Recognition of a Parahaliea mediterranea cupin by an antibody Fv

The surface covered by this antibody Fv is a patchwork of strands and loops on the cupin type-2 domain-containing protein of Parahaliea mediterranea. A long, mostly polar loop bearing a methionine and a proline runs between the heavy chain (HC) and the light chain (LC), while neighboring strands present glutamates, tyrosines and a serine.

Target: MCSLDEIKERLTGEPVEYLEFMRLPSLSCGLYRLGKGSNDMQSPHDDDEVYYVLEGHAMMEIGGERKSVGPGSIVFVGATESHSFFEIDEDMLLLVFFAAASPLVQDSKSRATRYDRFRREAPN

Starting Fv: VH: QVQLQQSGAELAKPGASVNLSCKASGYTSTDYRIHWVKQRPGQGLEWIGYIYLDHGVASYNQQFKDKATLTADKSSSTAYMQLSRLTYEDSSVYYCARLLGNQPGRGISEIVWGTGTTVTVSS VL: DVLMTQIPLSLPVSLGDQASISCRSSQNLNASMGFNFFEWYLQKPGQSPKLLIYKVSNRYSGVPDRFSGSGSGTDFTLKISRVEAEDLGVYYCFQSIYTPLTFGSGTKLEIK

Residues are numbered sequentially along each chain, not by an antibody scheme. All structures and binding effects described here come from computation rather than measurement.

At the outset, LC CDR1 lies along target E14 to Y18, and LC CDR3 hydrogen-bonds to target G37 and N39. HC CDR1 and CDR3 meet target M41 to H45, while HC CDR2 covers target E61, G63, G64, R66, S82 and S84. Each variant is made from the running best, initially the starting Fv, and compared with it.

HC D31->K + HC H55->T has a predicted effect that is unfavorable for binding. HC D31 hydrogen-bonds to target S43 and rests on P44, while HC H55 bonds to target E61 and the G64 backbone. Lysine reverses the charge at one site, and threonine may be too short to span the partners at the other. The variant has no reliable modelled placement, so its new contacts are unknown.

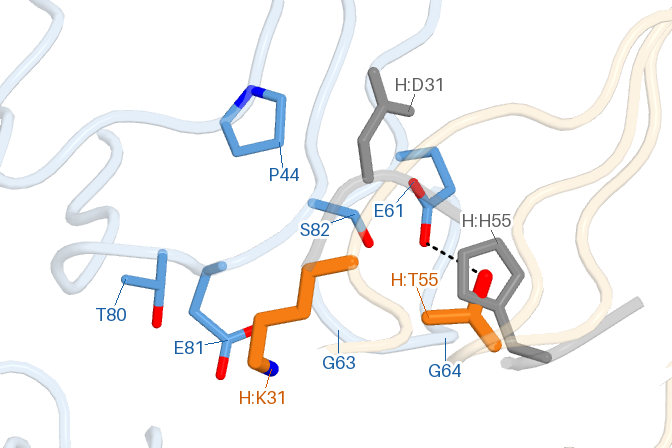
HC H55->T + HC D31->K, with old side chains gray, new ones orange, and target P44, E61, G63, G64 and T80 to S82 blue. Each close-up shows one of several predicted models, with close polar atoms joined by dashes; the description keeps to bonds found in a majority of the models.

For the HC T30->G + LC F35->L + LC Y98->D variant, predicted binding deteriorates sharply. Beforehand, HC T30 touches target P44 and T80, LC F35 spreads across target V16, E17, Y18 and Y32, and LC Y98 lies against target P15 and S38. Removing two rings and the threonine side chain plausibly costs packing, although the resulting geometry is uncertain.

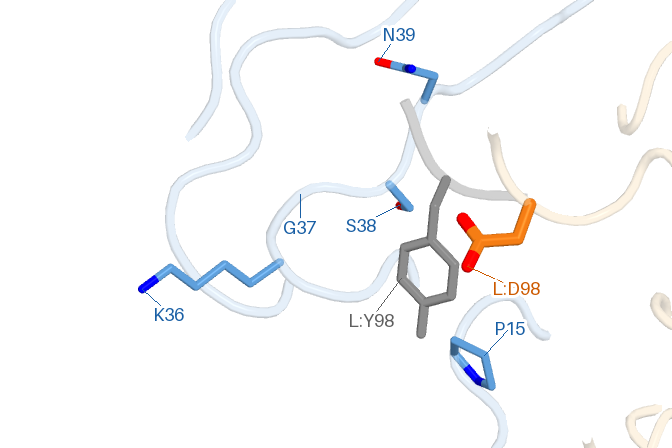
LC Y98->D beside target P15 and K36 to N39.

In complex with the target, HC R33->S + LC S96->R is modelled as a strongly affinity-reducing change. HC R33 lies along target M41 and bonds to the Q42 backbone, a reach that serine is unlikely to match. LC S96 bonds to target N39 through its main chain, and arginine adds bulk and charge there. No dependable complex emerges to show how either fits.

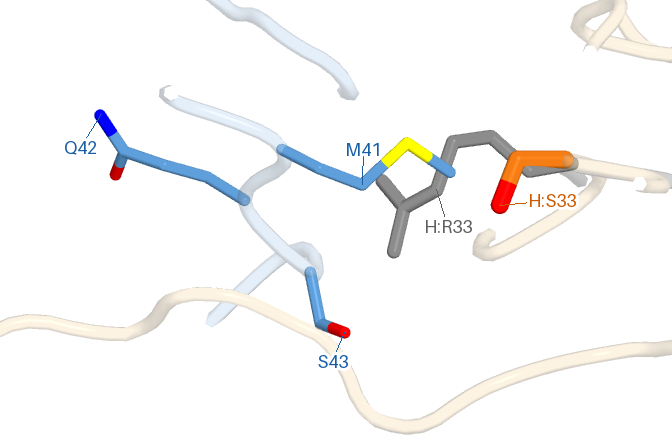
HC R33->S beside target M41, Q42 and S43.

The computed effect of HC G101->R + LC S96->T is about neutral for binding. The new arginine contacts target S43, which glycine only grazes, and threonine retains the main-chain bond to target N39. Elsewhere, HC D31 loses its packing with target P44 and HC Y52 with target S82, perhaps offsetting the gain. Neither mutation is kept.

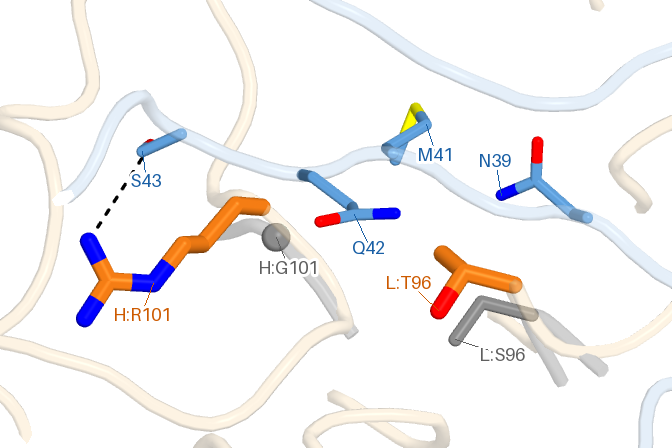
HC G101->R + LC S96->T beside target N39 and M41 to S43.

With HC H55->N, binding is expected to deteriorate. The histidine lies against target E61, G63 and G64, hydrogen-bonding to E61 and the G64 backbone. Asparagine is also polar, but with these neighbors its shorter side chain may fail to reproduce that arrangement. Its own contacts cannot be assigned with confidence.

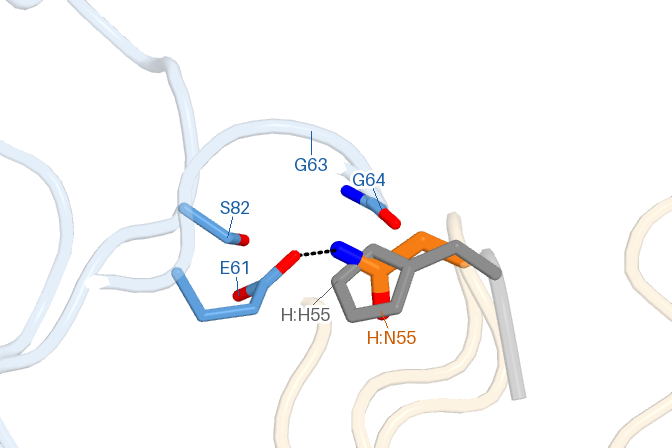
HC H55->N beside target E61, G63, G64 and S82.

The HC Y52->L + HC S109->K + LC S32->N variant is predicted to be roughly affinity-neutral. Leucine gives up the tyrosine's bond to target S84, and lysine finds no steady partner. LC N32 retains contact with target E17 and the Y18 backbone but loses the main-chain bonds to E14 and V16. HC H55 also loses its bond to target E61. The contacts do not explain why these losses are tolerated, and the starting Fv remains the running best.

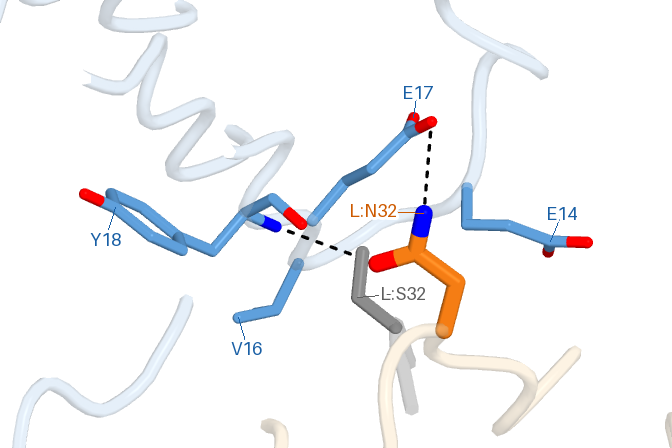
LC S32->N beside target E14, V16, E17 and Y18.

HC Y52->W + HC H55->N + HC V57->F has a modelled effect that is favorable for binding, and becomes the running best. Tryptophan keeps contact with target S82, extends to P44, and hydrogen-bonds to E61 instead of S84. Asparagine stays against target G63 and G64 and bonds to S82. Phenylalanine preserves the valine's contacts with target E61, G64 and R66 and adds the ring of F86.

Since HC H55->N alone is predicted to weaken binding, context appears to matter. One reading is that the indole NH takes over as donor to target E61, leaving asparagine free to pair with target S82, but the gain belongs to the three mutations together.

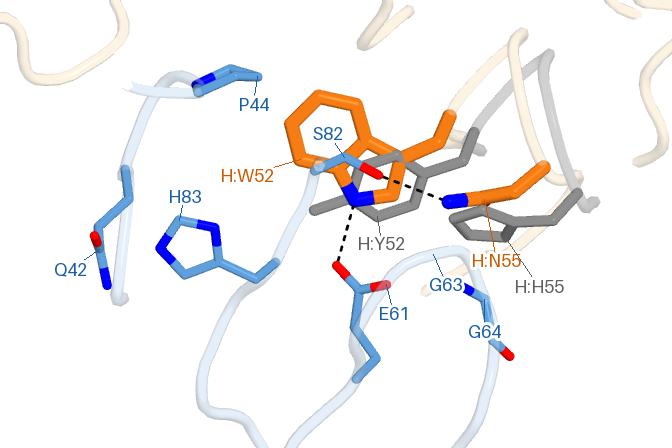
HC H55->N + HC Y52->W beside target P44, E61, G63, G64 and S82.

For HC W52->H + HC F57->Y, computed binding deteriorates greatly. Histidine still touches target S82 but loses P44 and the bond to E61, while tyrosine loses target G64. HC N55 switches its hydrogen bond from target S82 to E61. That exchange apparently cannot make up for the reduced coverage.

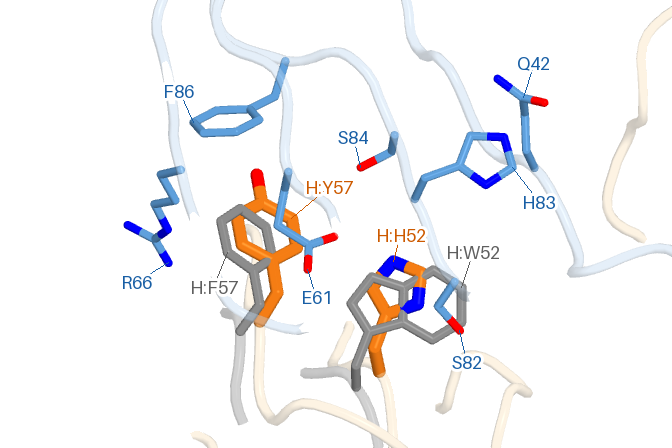
HC F57->Y + HC W52->H beside target E61, R66, S82, S84 and F86.

HC Y50->F + LC F37->W + LC I97->P is predicted to reduce affinity markedly. In the running best, HC Y50 bonds to target S84, LC F37 touches target M41, and LC I97 touches target P15 and pairs backbones with N39. The mutations remove a hydroxyl, enlarge a ring beside the methionine and constrain a bonded backbone. Any could contribute, and the variant's binding mode is unresolved.

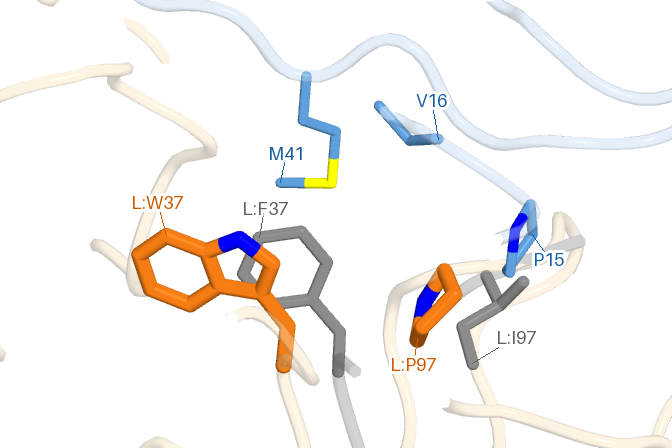
LC I97->P + LC F37->W beside target P15, V16 and M41.

The expected effect of HC R106->K + LC I97->Y + LC Y98->P is highly unfavorable for binding. HC R106 forms a salt bridge with target D46 at this stage, and LC Y98 rests on target P15 and G37. Lysine conserves the charge, but a bulky ring followed by proline could distort LC CDR3 where it pairs with target N39. The modelled complex is too uncertain to confirm this.

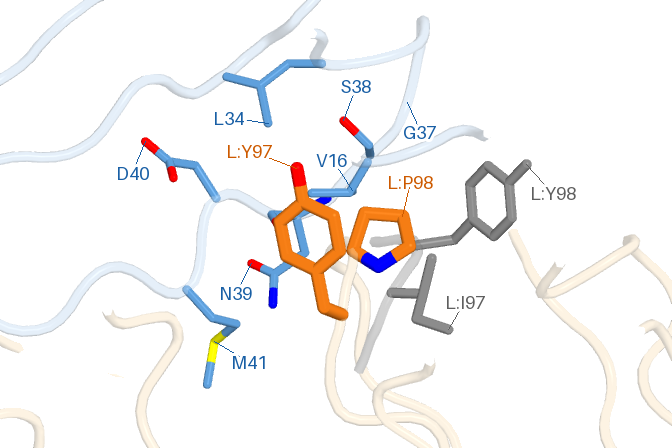
LC I97->Y + LC Y98->P, laid onto the earlier design's pose, beside target V16, L34 and G37 to M41.

With HC R33->G + HC G101->W + LC A31->I, predicted binding falls steeply. Glycine removes the arginine side chain that bonds to the backbone of target Q42. The other mutations put large groups where small ones only brush the target, HC G101 near target M41 and S43, and LC A31 near target E14 and V16. A lost bond and crowding are both possible causes, with no trustworthy placement to distinguish them.

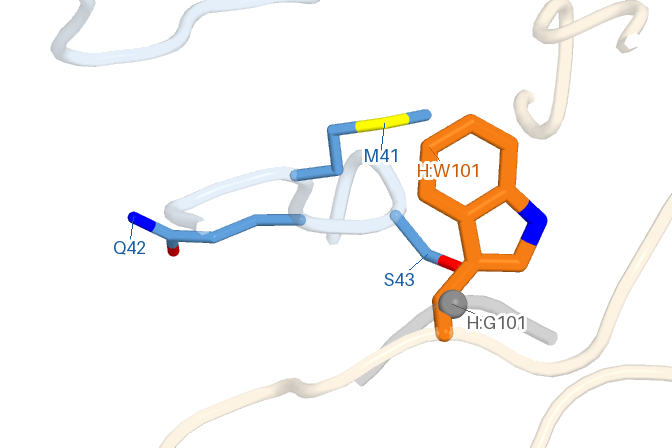
HC G101->W beside target M41, Q42 and S43.

For the Fv in complex with the target, LC I97->L is a computed affinity-enhancing change and is carried forward. The side chain's contact shifts from target P15 to V16, while the backbone bond to target N39 survives. HC N102 also gains bonds to the backbone of target N39 and M41 and packs against M41, as it and HC Q103 give up contacts with target S43. Moving the branch one carbon outward seems to improve the fit without adding bulk.

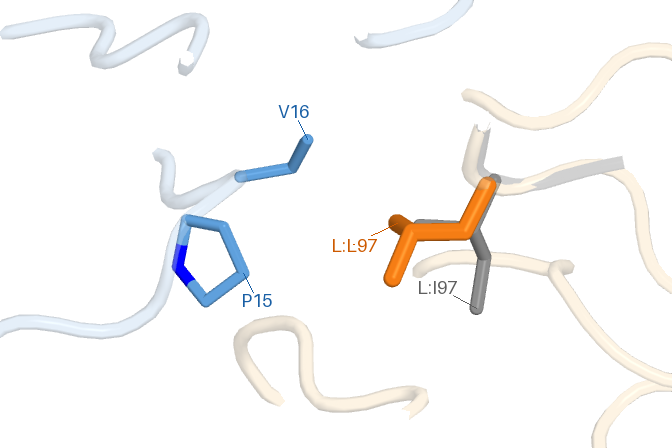
LC I97->L beside target P15 and V16.

HC D31->M + HC R106->P has a predicted effect close to neutral and is not kept. Methionine exchanges the aspartate's bond to target S43 for contact with S82, while staying on P44. Proline loses the arginine's packing against target H45 and F98. Either these contacts contribute little or the changes compensate for one another.

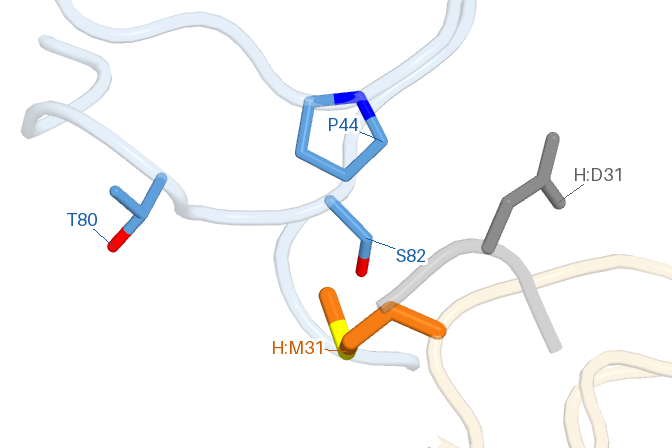
HC D31->M, with the old binder laid onto the new pose, beside target P44, T80 and S82.

For the HC S109->Y + LC L101->P variant, modelled binding improves, and both mutations enter the running best. Serine only skims target S43, and the tyrosine replacing it has no persistent target contact. Proline touches target N39 more lightly than leucine does. HC Y50 gains packing against target M41, while other contacts lapse, including the bond from HC D31 to target S43. Direct contacts do not explain the gain, which may reflect a change in loop shape.

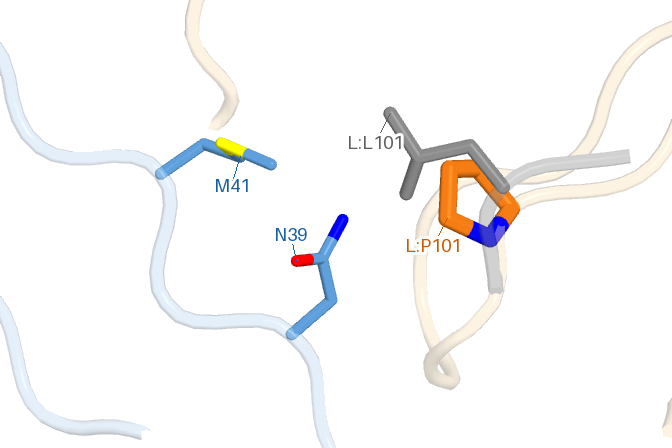
LC L101->P beside target N39 and M41.

HC W52->F is predicted to be an affinity-reducing change. Phenylalanine contacts target E61, S82 and S84, but it no longer reaches P44 and cannot donate the hydrogen bond to E61. HC N55 again turns from target S82 to E61, and HC Y50 loses target M41. This single mutation supports the inference that the indole's breadth and NH offer more here than an aromatic ring alone.

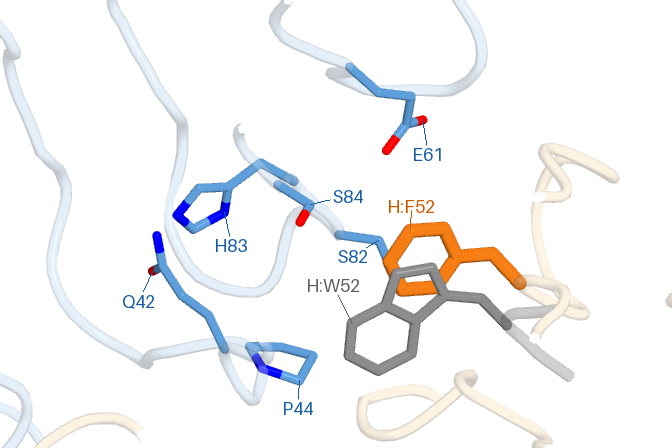
HC W52->F beside target Q42, P44, E61 and S82 to S84.

The computed effect of HC N55->T + HC Q103->G + LC L97->A is unfavorable for binding. Threonine stays against target G63 and G64 but lacks the bond to S82. Glycine forfeits the glutamine's bonds to target Y32 and D40, and alanine keeps the backbone bond to target N39 but falls short of V16. New contacts elsewhere, including HC W47 against target M41, appear insufficient to compensate.

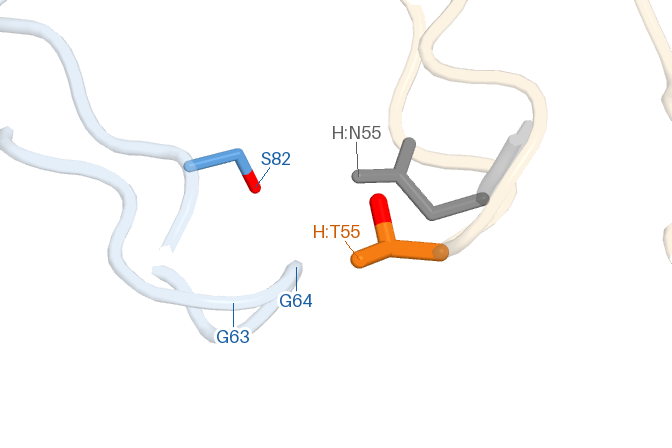
HC N55->T beside target G63, G64 and S82.

For HC N55->P + LC S96->D, binding is expected to deteriorate severely. Proline keeps the packing against target G63 and G64 but loses the bond to S82, while aspartate preserves the main-chain bond to target N39. So small a change in contacts hardly explains so large an effect. Backbone strain from proline or the cost of burying a carboxylate may contribute.

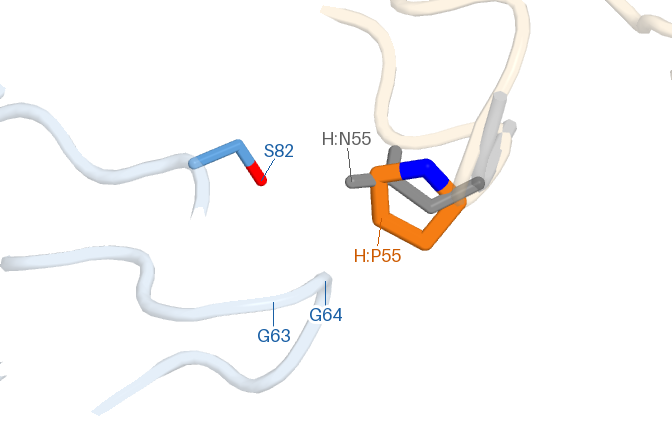
HC N55->P, with the old binder laid onto the new pose, beside target G63, G64 and S82.

The best design overall carries HC Y52->W + HC H55->N + HC V57->F + HC S109->Y + LC I97->L + LC L101->P. It is predicted to bind far better than the starting Fv, through a confidently modelled interface.

Final Fv: VH: QVQLQQSGAELAKPGASVNLSCKASGYTSTDYRIHWVKQRPGQGLEWIGYIWLDNGFASYNQQFKDKATLTADKSSSTAYMQLSRLTYEDSSVYYCARLLGNQPGRGIYEIVWGTGTTVTVSS VL: DVLMTQIPLSLPVSLGDQASISCRSSQNLNASMGFNFFEWYLQKPGQSPKLLIYKVSNRYSGVPDRFSGSGSGTDFTLKISRVEAEDLGVYYCFQSLYTPPTFGSGTKLEIK

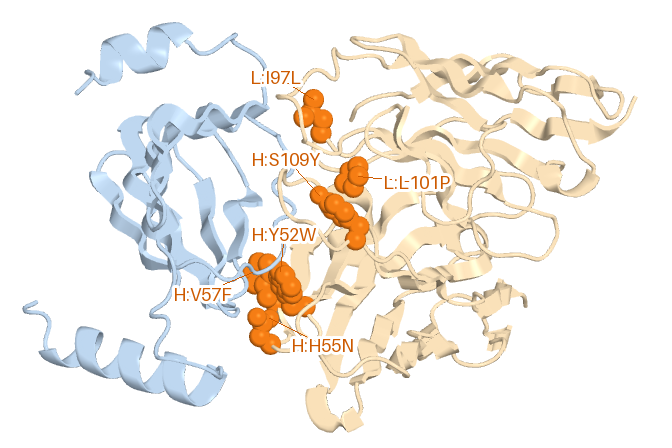
The whole final complex, with the target pale blue, the binder pale orange and side chains that differ from the start as orange spheres.

Against this target, the predictions favor an HC CDR2 that combines broad rings with well-placed hydrogen bonds. Tryptophan at HC 52 covers target P44 and bonds to E61, and is preferred to phenylalanine in a direct comparison. Supported as part of the same set are asparagine at HC 55, bonding to target S82 beside the two glycines, and phenylalanine at HC 57, reaching target F86. On the light chain, the predictions favor leucine at LC 97 against target V16, within a stretch from LC 96 to 99 whose backbone bonds to target N39 and G37. HC Y109 and LC P101 are favored as a pair, despite little direct contact.

The modelled interface also rests on retained residues: HC R33, H35, Y50 and N102 around target M41, the amide of HC Q103 at target Y32 and D40, the ring of LC F35 over target V16 to Y18, and that of LC Y98 on target P15. The predictions discourage smaller rings in place of HC W52. They also disfavor variants that shorten HC R33 or Q103, remove those LC rings, put a charge at LC 96, or place proline at HC 55, LC 97 or LC 98, although each of these warnings comes from mutations made in combination.